Substitutions in a nanobody designed against nucleoside 2-deoxyribosyltransferase

Target, a bacterial nucleoside 2-deoxyribosyltransferase: MKRVIYIAGPMTGIEHFNRPAFHAKAQELEKQGWIVINPATLPLGLRQEQYMDICLAMVRSADYVVMLDGWEQSTGANAEYALAISLGHTIYDESMRLLLPYQVQVIAA

Starting nanobody, numbered sequentially along the chain: QLQLVESGGGLVQAGGSMRLSCAASRNLGLAGMGWHRQAPGKQRELVAKIILDVAMFADSVKGRFTISRDNTKNTVYLQMNSLKVEDTAVYYCAAESWLTDETYWGQGTQVTVSS

Predicted complex (target, then binder):
Amino acid sequence: MKRVIYIAGPMTGIEHFNRPAFHAKAQELEKQGWIVINPATLPLGLRQEQYMDICLAMVRSADYVVMLDGWEQSTGANAEYALAISLGHTIYDESMRLLLPYQVQVIAA
Amino acid sequence: QLQLVESGGGLVQAGGSMRLSCAASRNLGLAGMGWHRQAPGKQRELVAKIILDVAMFADSVKGRFTISRDNTKNTVYLQMNSLKVEDTAVYYCAAESWLTDETYWGQGTQVTVSS
């Protein structure tokens, strides 16, 4: 069974929307045998709500998530993190270690 | 304009409980909402936030605080139990817009825990 991983991280306010960091991580993971869902492949010029709709769907489609450094200051990356927690995904930091920065609780409906 | 109105602060004895409320002027469905605090001479720090159905807490409040959301009232609540003197701070409601990548802040409410 192939492993599908989504790359999350800061984009807004960074040179080139941080796309080089996303592409570099994607190449690293592909060499390791991952199937990578990389949001930096999306076209430029979408509205922020369009990016988030697509990216949240990408998170739902993955089994794993890796959070790039600096994600804590990105509201979009935090939303992706929360969705990943809610879905029970395995979440790594950029060094591929298990990421658990908060005491988390999934709230029952 | 998004406005956040906090209520519930005040003076409480150590070991006591207190509930903070923050009402938003608009529906914040997918937006993160939560609480930060700033003690005198310290930097503002995350206390708790809720995004979707996930509550996240700082280690310093583990097991003592809970956070909940009432979407029908656009309101988030922080229940603080087993309060300690070191919980004394100004508590700020925060709402995070994933659409604009901006954080909106309330005016702050003082919580003072006496020994």

All structures and binding outcomes described here are predicted by computation rather than measured.

1. The first variant is I51->V/E96->M. Binder I51, in CDR2, rests against target N78 and A82, and binder E96, in CDR3, against target T75. For this variant, predicted binding improves greatly. V51 keeps only target A82, while M96 covers both T75 and N78. Binder K49 also gains contact with target Y102, and binder L52 with target A79. An uncharged methionine may pack more readily than glutamate, and valine may let CDR2 settle closer, but the effects cannot be separated. This variant becomes the parent.

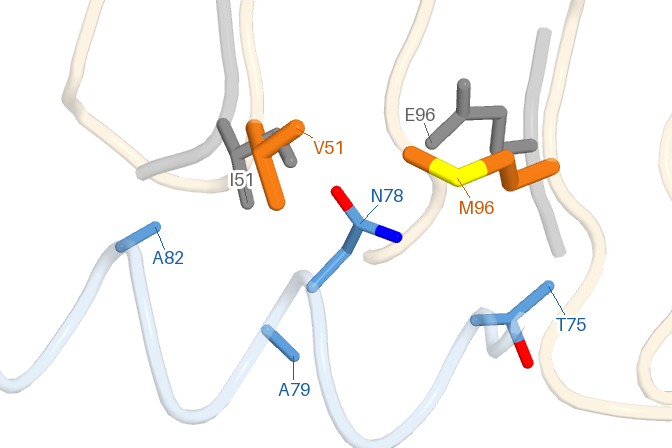
I51->V/E96->M beside target T75, N78, A79 and A82, with old side chains gray, new ones orange and target residues blue. Here and below, any dashes link polar atoms that lie close in one sampled model; a bond that most other predictions lack is treated as absent in the text.

2. A55->K/M56->I alters CDR2. Binder A55 shares a backbone hydrogen bond with target Q105 and touches I107, while binder M56 lies against target Y81, A82 and Y102. With these substitutions, the target is expected to find the nanobody a far looser partner. No reliable complex emerges. Either a charge beside the nonpolar target I107 or a branched side chain at 56 could be responsible. The parent is kept.

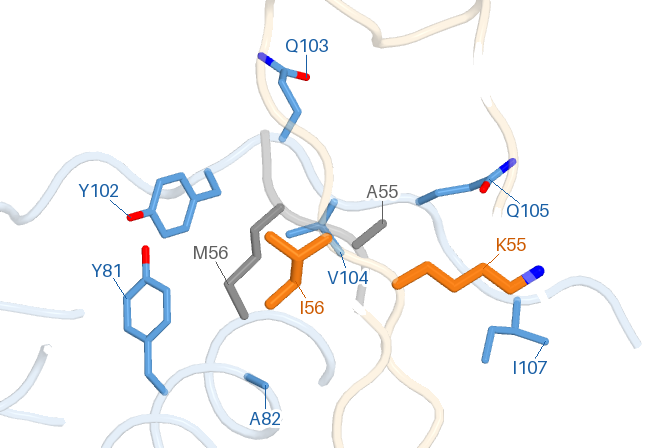
A55->K/M56->I near target Y81, A82, Y102, Q105 and I107.

3. A55->L/W98->F replaces the same alanine, beside target Q105 and I107, and a CDR3 tryptophan that touches target M52 and A79. Introduced into the parent, the pair produces a gain in predicted binding. L55 retains the backbone bond and lies against both target Q105 and I107, while F98 keeps M52 alone. Binder I50 and F57 lose their packing against target I107 and Q103, respectively. Leucine may cover the target strand better, or the smaller ring may fit more easily. Both substitutions are carried forward.

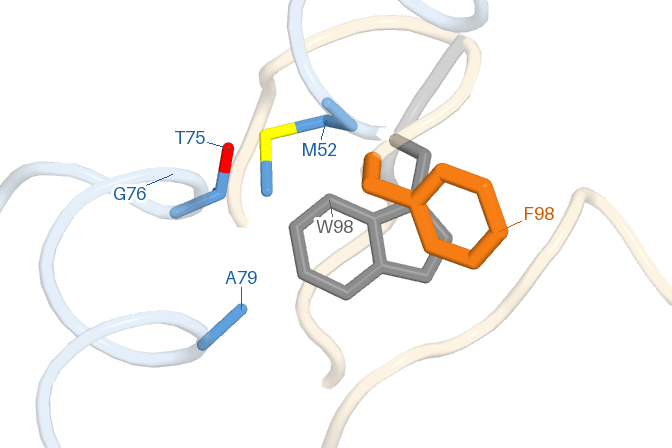
W98->F near target M52, T75, G76 and A79.

4. L52->D/D53->R changes adjacent CDR2 residues. Binder L52 covers target A79 and A82, and binder D53 hydrogen-bonds to target S86 and, backbone to backbone, to I107. Modelled engagement of the target wanes sharply, and the nanobody cannot be placed with confidence. Burying aspartate against alanines would be costly, and reversing the charge at 53 may add to the penalty. Neither substitution is kept.

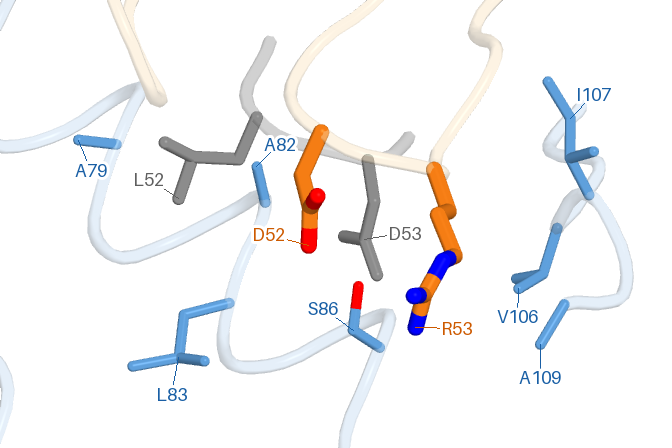
L52->D/D53->R near target A79, A82, S86 and I107.

5. L52->Q/V54->Q replaces the leucine over target A79 and A82 and the CDR2 valine that meets target A82, I85 and V104. Predicted binding deteriorates severely, leaving no dependable structure. Glutamine is uncharged, so the result suggests that added polarity or altered shape is enough to disturb this hydrophobic patch, at one position or both. The parent stands.

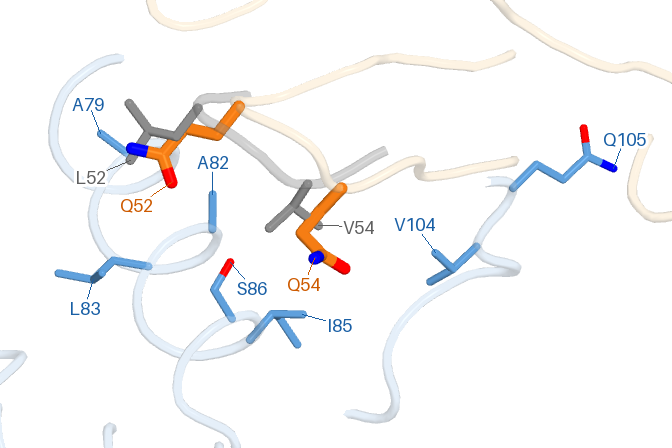
L52->Q/V54->Q near target A79, A82, I85 and V104.

6. M56->I, on its own, replaces the methionine lying among target Y81, A82 and Y102. This substitution is predicted to make the nanobody a much looser partner. I56 still touches the target's aromatic rings but misses A82. Binder K49 also loses target Y102, and binder L99 loses target E49. Since both side chains are hydrophobic, shape is the likely cause: isoleucine branches near the backbone and lacks methionine's flexible reach. The substitution, which could by itself account for variant 2, is dropped.

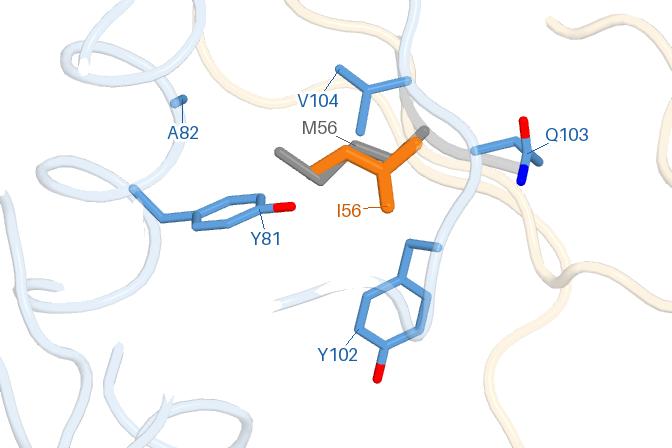
M56->I near target Y81, A82 and Y102.

7. M96->V/D101->E alters CDR3. Binder M96 touches target T75 and N78, while binder D101 sits against target T12 and hydrogen-bonds to it and to T75. In the parent, these substitutions produce a large loss in computed binding, and the binding geometry becomes uncertain. Valine may be too short to replace methionine, or glutamate too long to align its carboxylate with the threonines. The parent is retained.

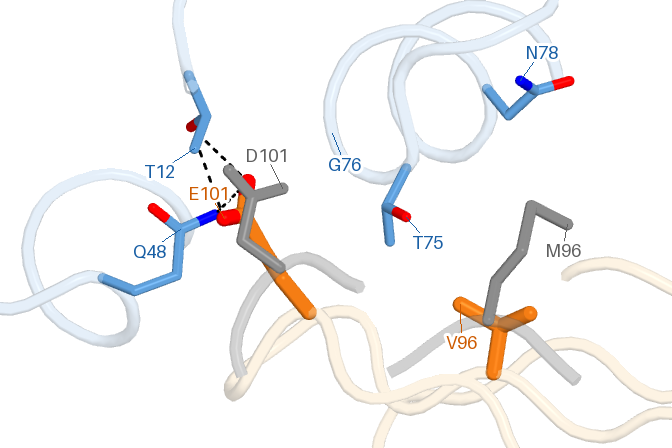
M96->V/D101->E near target T12, T75 and N78.

8. L55->I/M56->V replaces the binder leucine along target Q105 and I107 and the methionine against target Y81, A82 and Y102. Predicted engagement falls steeply, with no trustworthy placement of the nanobody. Valine at 56 plausibly repeats the shortcoming of isoleucine, being similarly branched and shorter still, so little can be concluded about position 55. The pair is set aside.

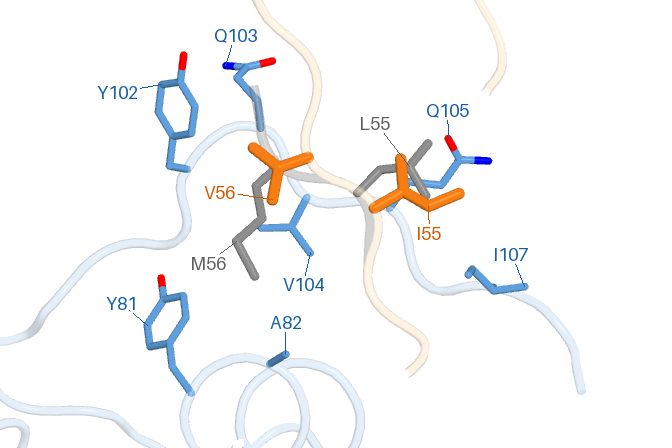
L55->I/M56->V near target Y81, A82, Y102, Q105 and I107.

9. L55->W/D101->Q changes the leucine beside target Q105 and I107 and the aspartate bonded to target T12 and T75. Binding is predicted to deteriorate greatly, and new contacts cannot be assigned. Tryptophan may crowd the target strand. Alternatively, the threonines may need a short, charged acceptor, a reading that also fits variant 7. The parent is unchanged.

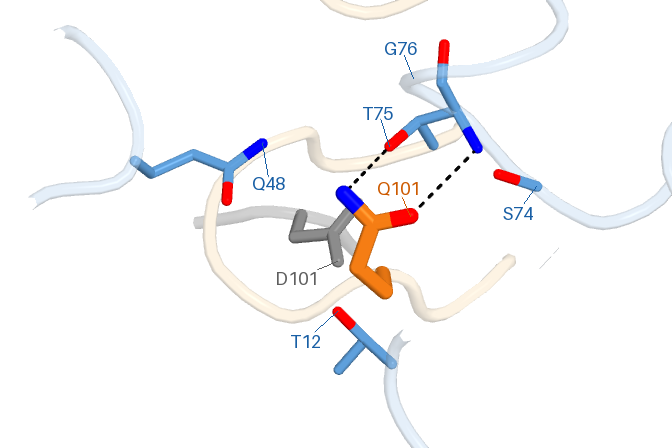
D101->Q near target T12, S74, T75 and G76.

10. L55->K/F57->L alters CDR2 residues whose backbones pair with target Q105 and Q103, respectively; the leucine also lies against Q105 and I107. The target is expected to find this variant a far looser partner, and no convincing complex forms in the model. Lysine at 55 may suit its nonpolar neighbor poorly, although here, as in variant 2, a second substitution clouds the inference. Neither is adopted.

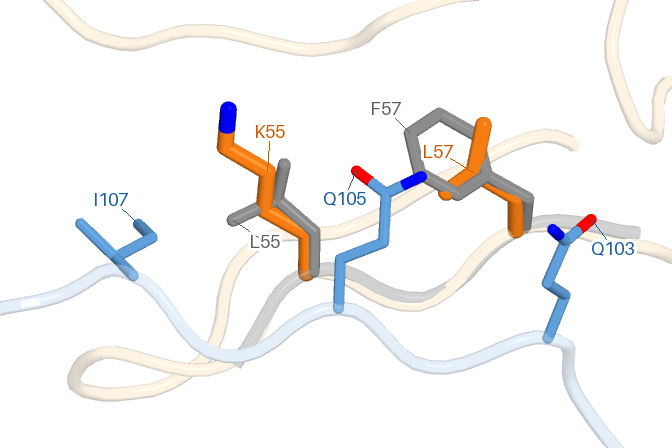
L55->K/F57->L near target Q103, Q105 and I107.

11. A31->I changes a CDR1 alanine that has no consistent contact with the target. Introduced into the parent, it produces a gain in predicted binding. I31 reaches target A79, and binder F98 picks up target E49. The larger side chain probably extends the hydrophobic cover that binder L52 already gives this part of the target helix. The variant becomes the new parent.

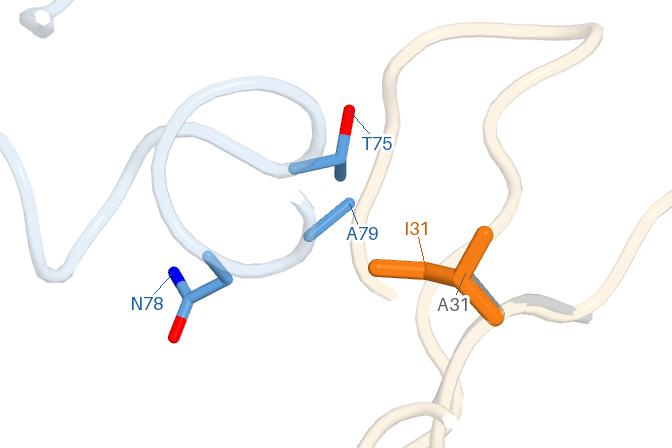
A31->I near target T75, N78 and A79.

12. D53->L/L55->S returns to CDR2. Binder D53 bonds to target S86 and the I107 backbone, while binder L55 bonds to the target Q105 backbone and touches I107. Computed engagement wanes sharply, without a well-defined complex. Leucine at 53 cannot make side-chain hydrogen bonds, and serine at 55 offers little nonpolar surface; either might unsettle the backbone pairing. The parent is kept.

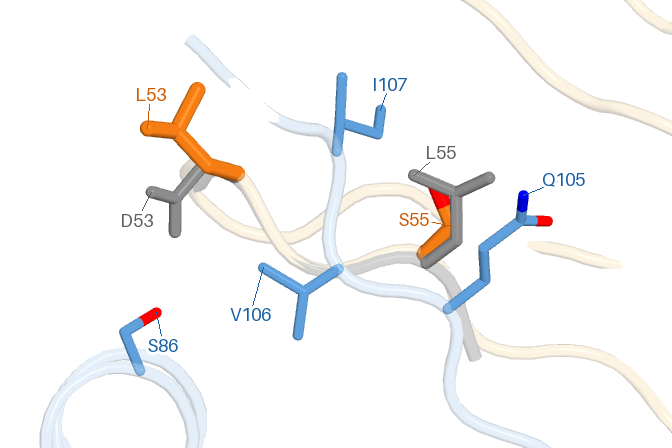
D53->L/L55->S near target S86, Q105, V106 and I107.

13. D53->N/L55->A replaces the same residues, facing target S86, Q105 and I107. Predicted binding persists essentially unchanged. Both positions keep their backbone bonds. N53 exchanges target S86 for a further bond to the I107 backbone, and as A55 loses contact with target I107, binder I50 regains it. Asparagine, close to aspartate in size, seems an adequate substitute, and leucine at 55 appears dispensable in this setting, though opposing effects could cancel. The parent stays.

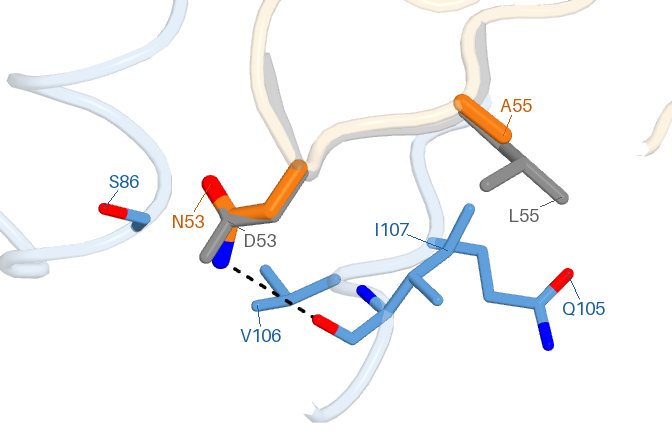
D53->N/L55->A near target S86, Q105, V106 and I107.

14. V51->M/D53->L replaces the valine resting on target A82 and the aspartate bonded to target S86 and I107. The nanobody is predicted to become a much looser partner, and it shifts on the target. M51 moves to target T75 and N78, while L53 only grazes target V104 and Q105. Binder I31 now meets target T75 and N78, and binder V54 meets target E72. Binder L46 and K49 both leave target Y102, and K49 loses its bond to target N78. Extra length at 51 may displace CDR2, but leucine at 53, shared with variant 12, is also suspect. The variant is discarded.

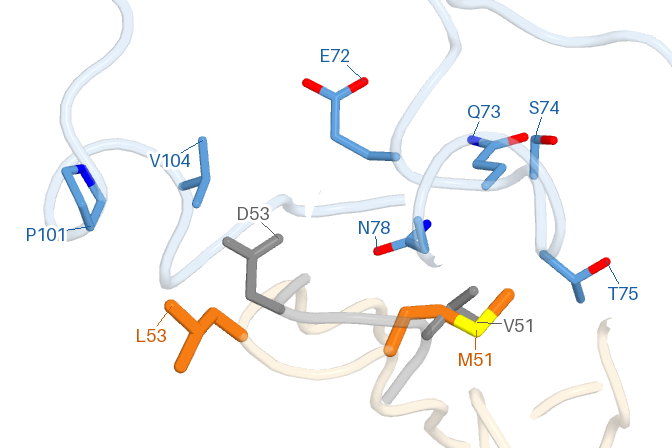
V51->M/D53->L near target E72, T75, N78 and V104, with the old binder superimposed on the new pose.

15. F57->T changes a binder residue whose only steady contact is a backbone bond to target Q103. In the parent, it produces no appreciable change in predicted binding. T57 keeps that bond, suggesting that the aromatic ring contributes little. Binder I31 gains target T75, and binder D53 loses its bond to target S86, which therefore seems inessential. The parent retains phenylalanine.

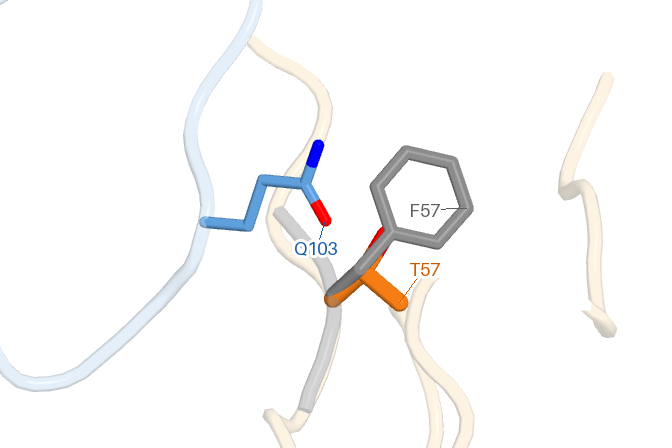
F57->T beside target Q103.

16. V51->I/D53->E adds a carbon both to the valine on target A82 and to the aspartate bonded to target S86 and I107. Modelled engagement weakens greatly. I51 still touches target A82, E53 keeps the backbone bond to target I107 but loses S86, and binder I31 gains target T75. These contacts do not explain so large a loss, since variants 13 and 15 give up S86 without evident cost. A preference for valine at 51 would fit variants 1 and 14, but is never tested alone. The parent stands.

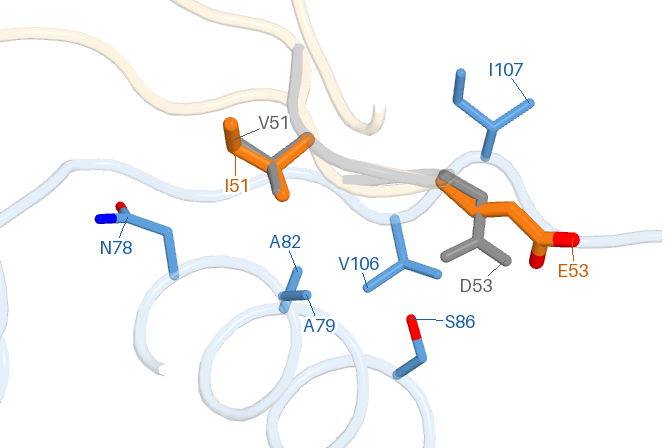
V51->I/D53->E near target N78, A82, S86 and I107.

The best design overall is variant 11, which carries A31->I/I51->V/A55->L/E96->M/W98->F and is predicted to bind far better than the starting nanobody.

Its sequence: QLQLVESGGGLVQAGGSMRLSCAASRNLGLIGMGWHRQAPGKQRELVAKIVLDVLMFADSVKGRFTISRDNTKNTVYLQMNSLKVEDTAVYYCAAMSFLTDETYWGQGTQVTVSS

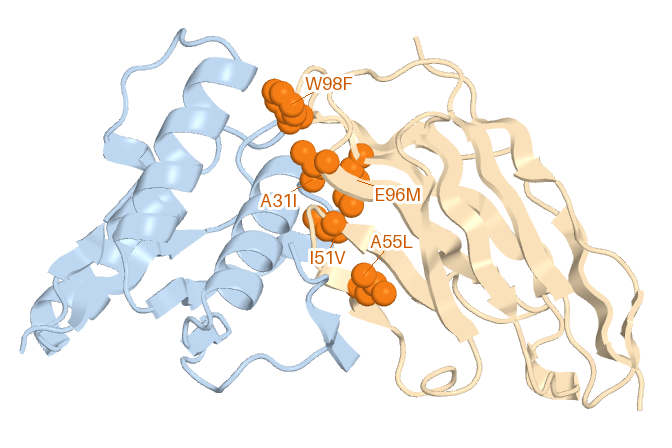
The final complex, with the target pale blue, the binder pale orange and the side chains that differ from the start as orange spheres.

The predictions favor a binder that covers the target helix from T75 to S86 with mostly nonpolar side chains while pairing its CDR2 backbone with target Q103, Q105 and I107. Binder I31, V51, L52, V54, M56 and M96 supply the cover. The clearest evidence, from single substitutions, supports isoleucine over alanine at 31 and long, unbranched methionine at 56. Binder positions 53, 55 and 57 supply the backbone pairing and allow some latitude: aspartate or asparagine at 53, leucine or alanine at 55, and phenylalanine or threonine at 57. Around this core, the favored design keeps binder K49 bonded to target N78, binder F98 against target E49 and M52, and binder D101 bonded to target T12 and T75.

The predictions disfavor side chains that branch near the backbone at binder position 56. On the less certain evidence of paired substitutions, they also argue against polar residues at 52 and 54, anything larger than valine at 51, long or nonpolar residues at 53, lysine or tryptophan at 55, a short side chain at 96 and a lengthened one at 101.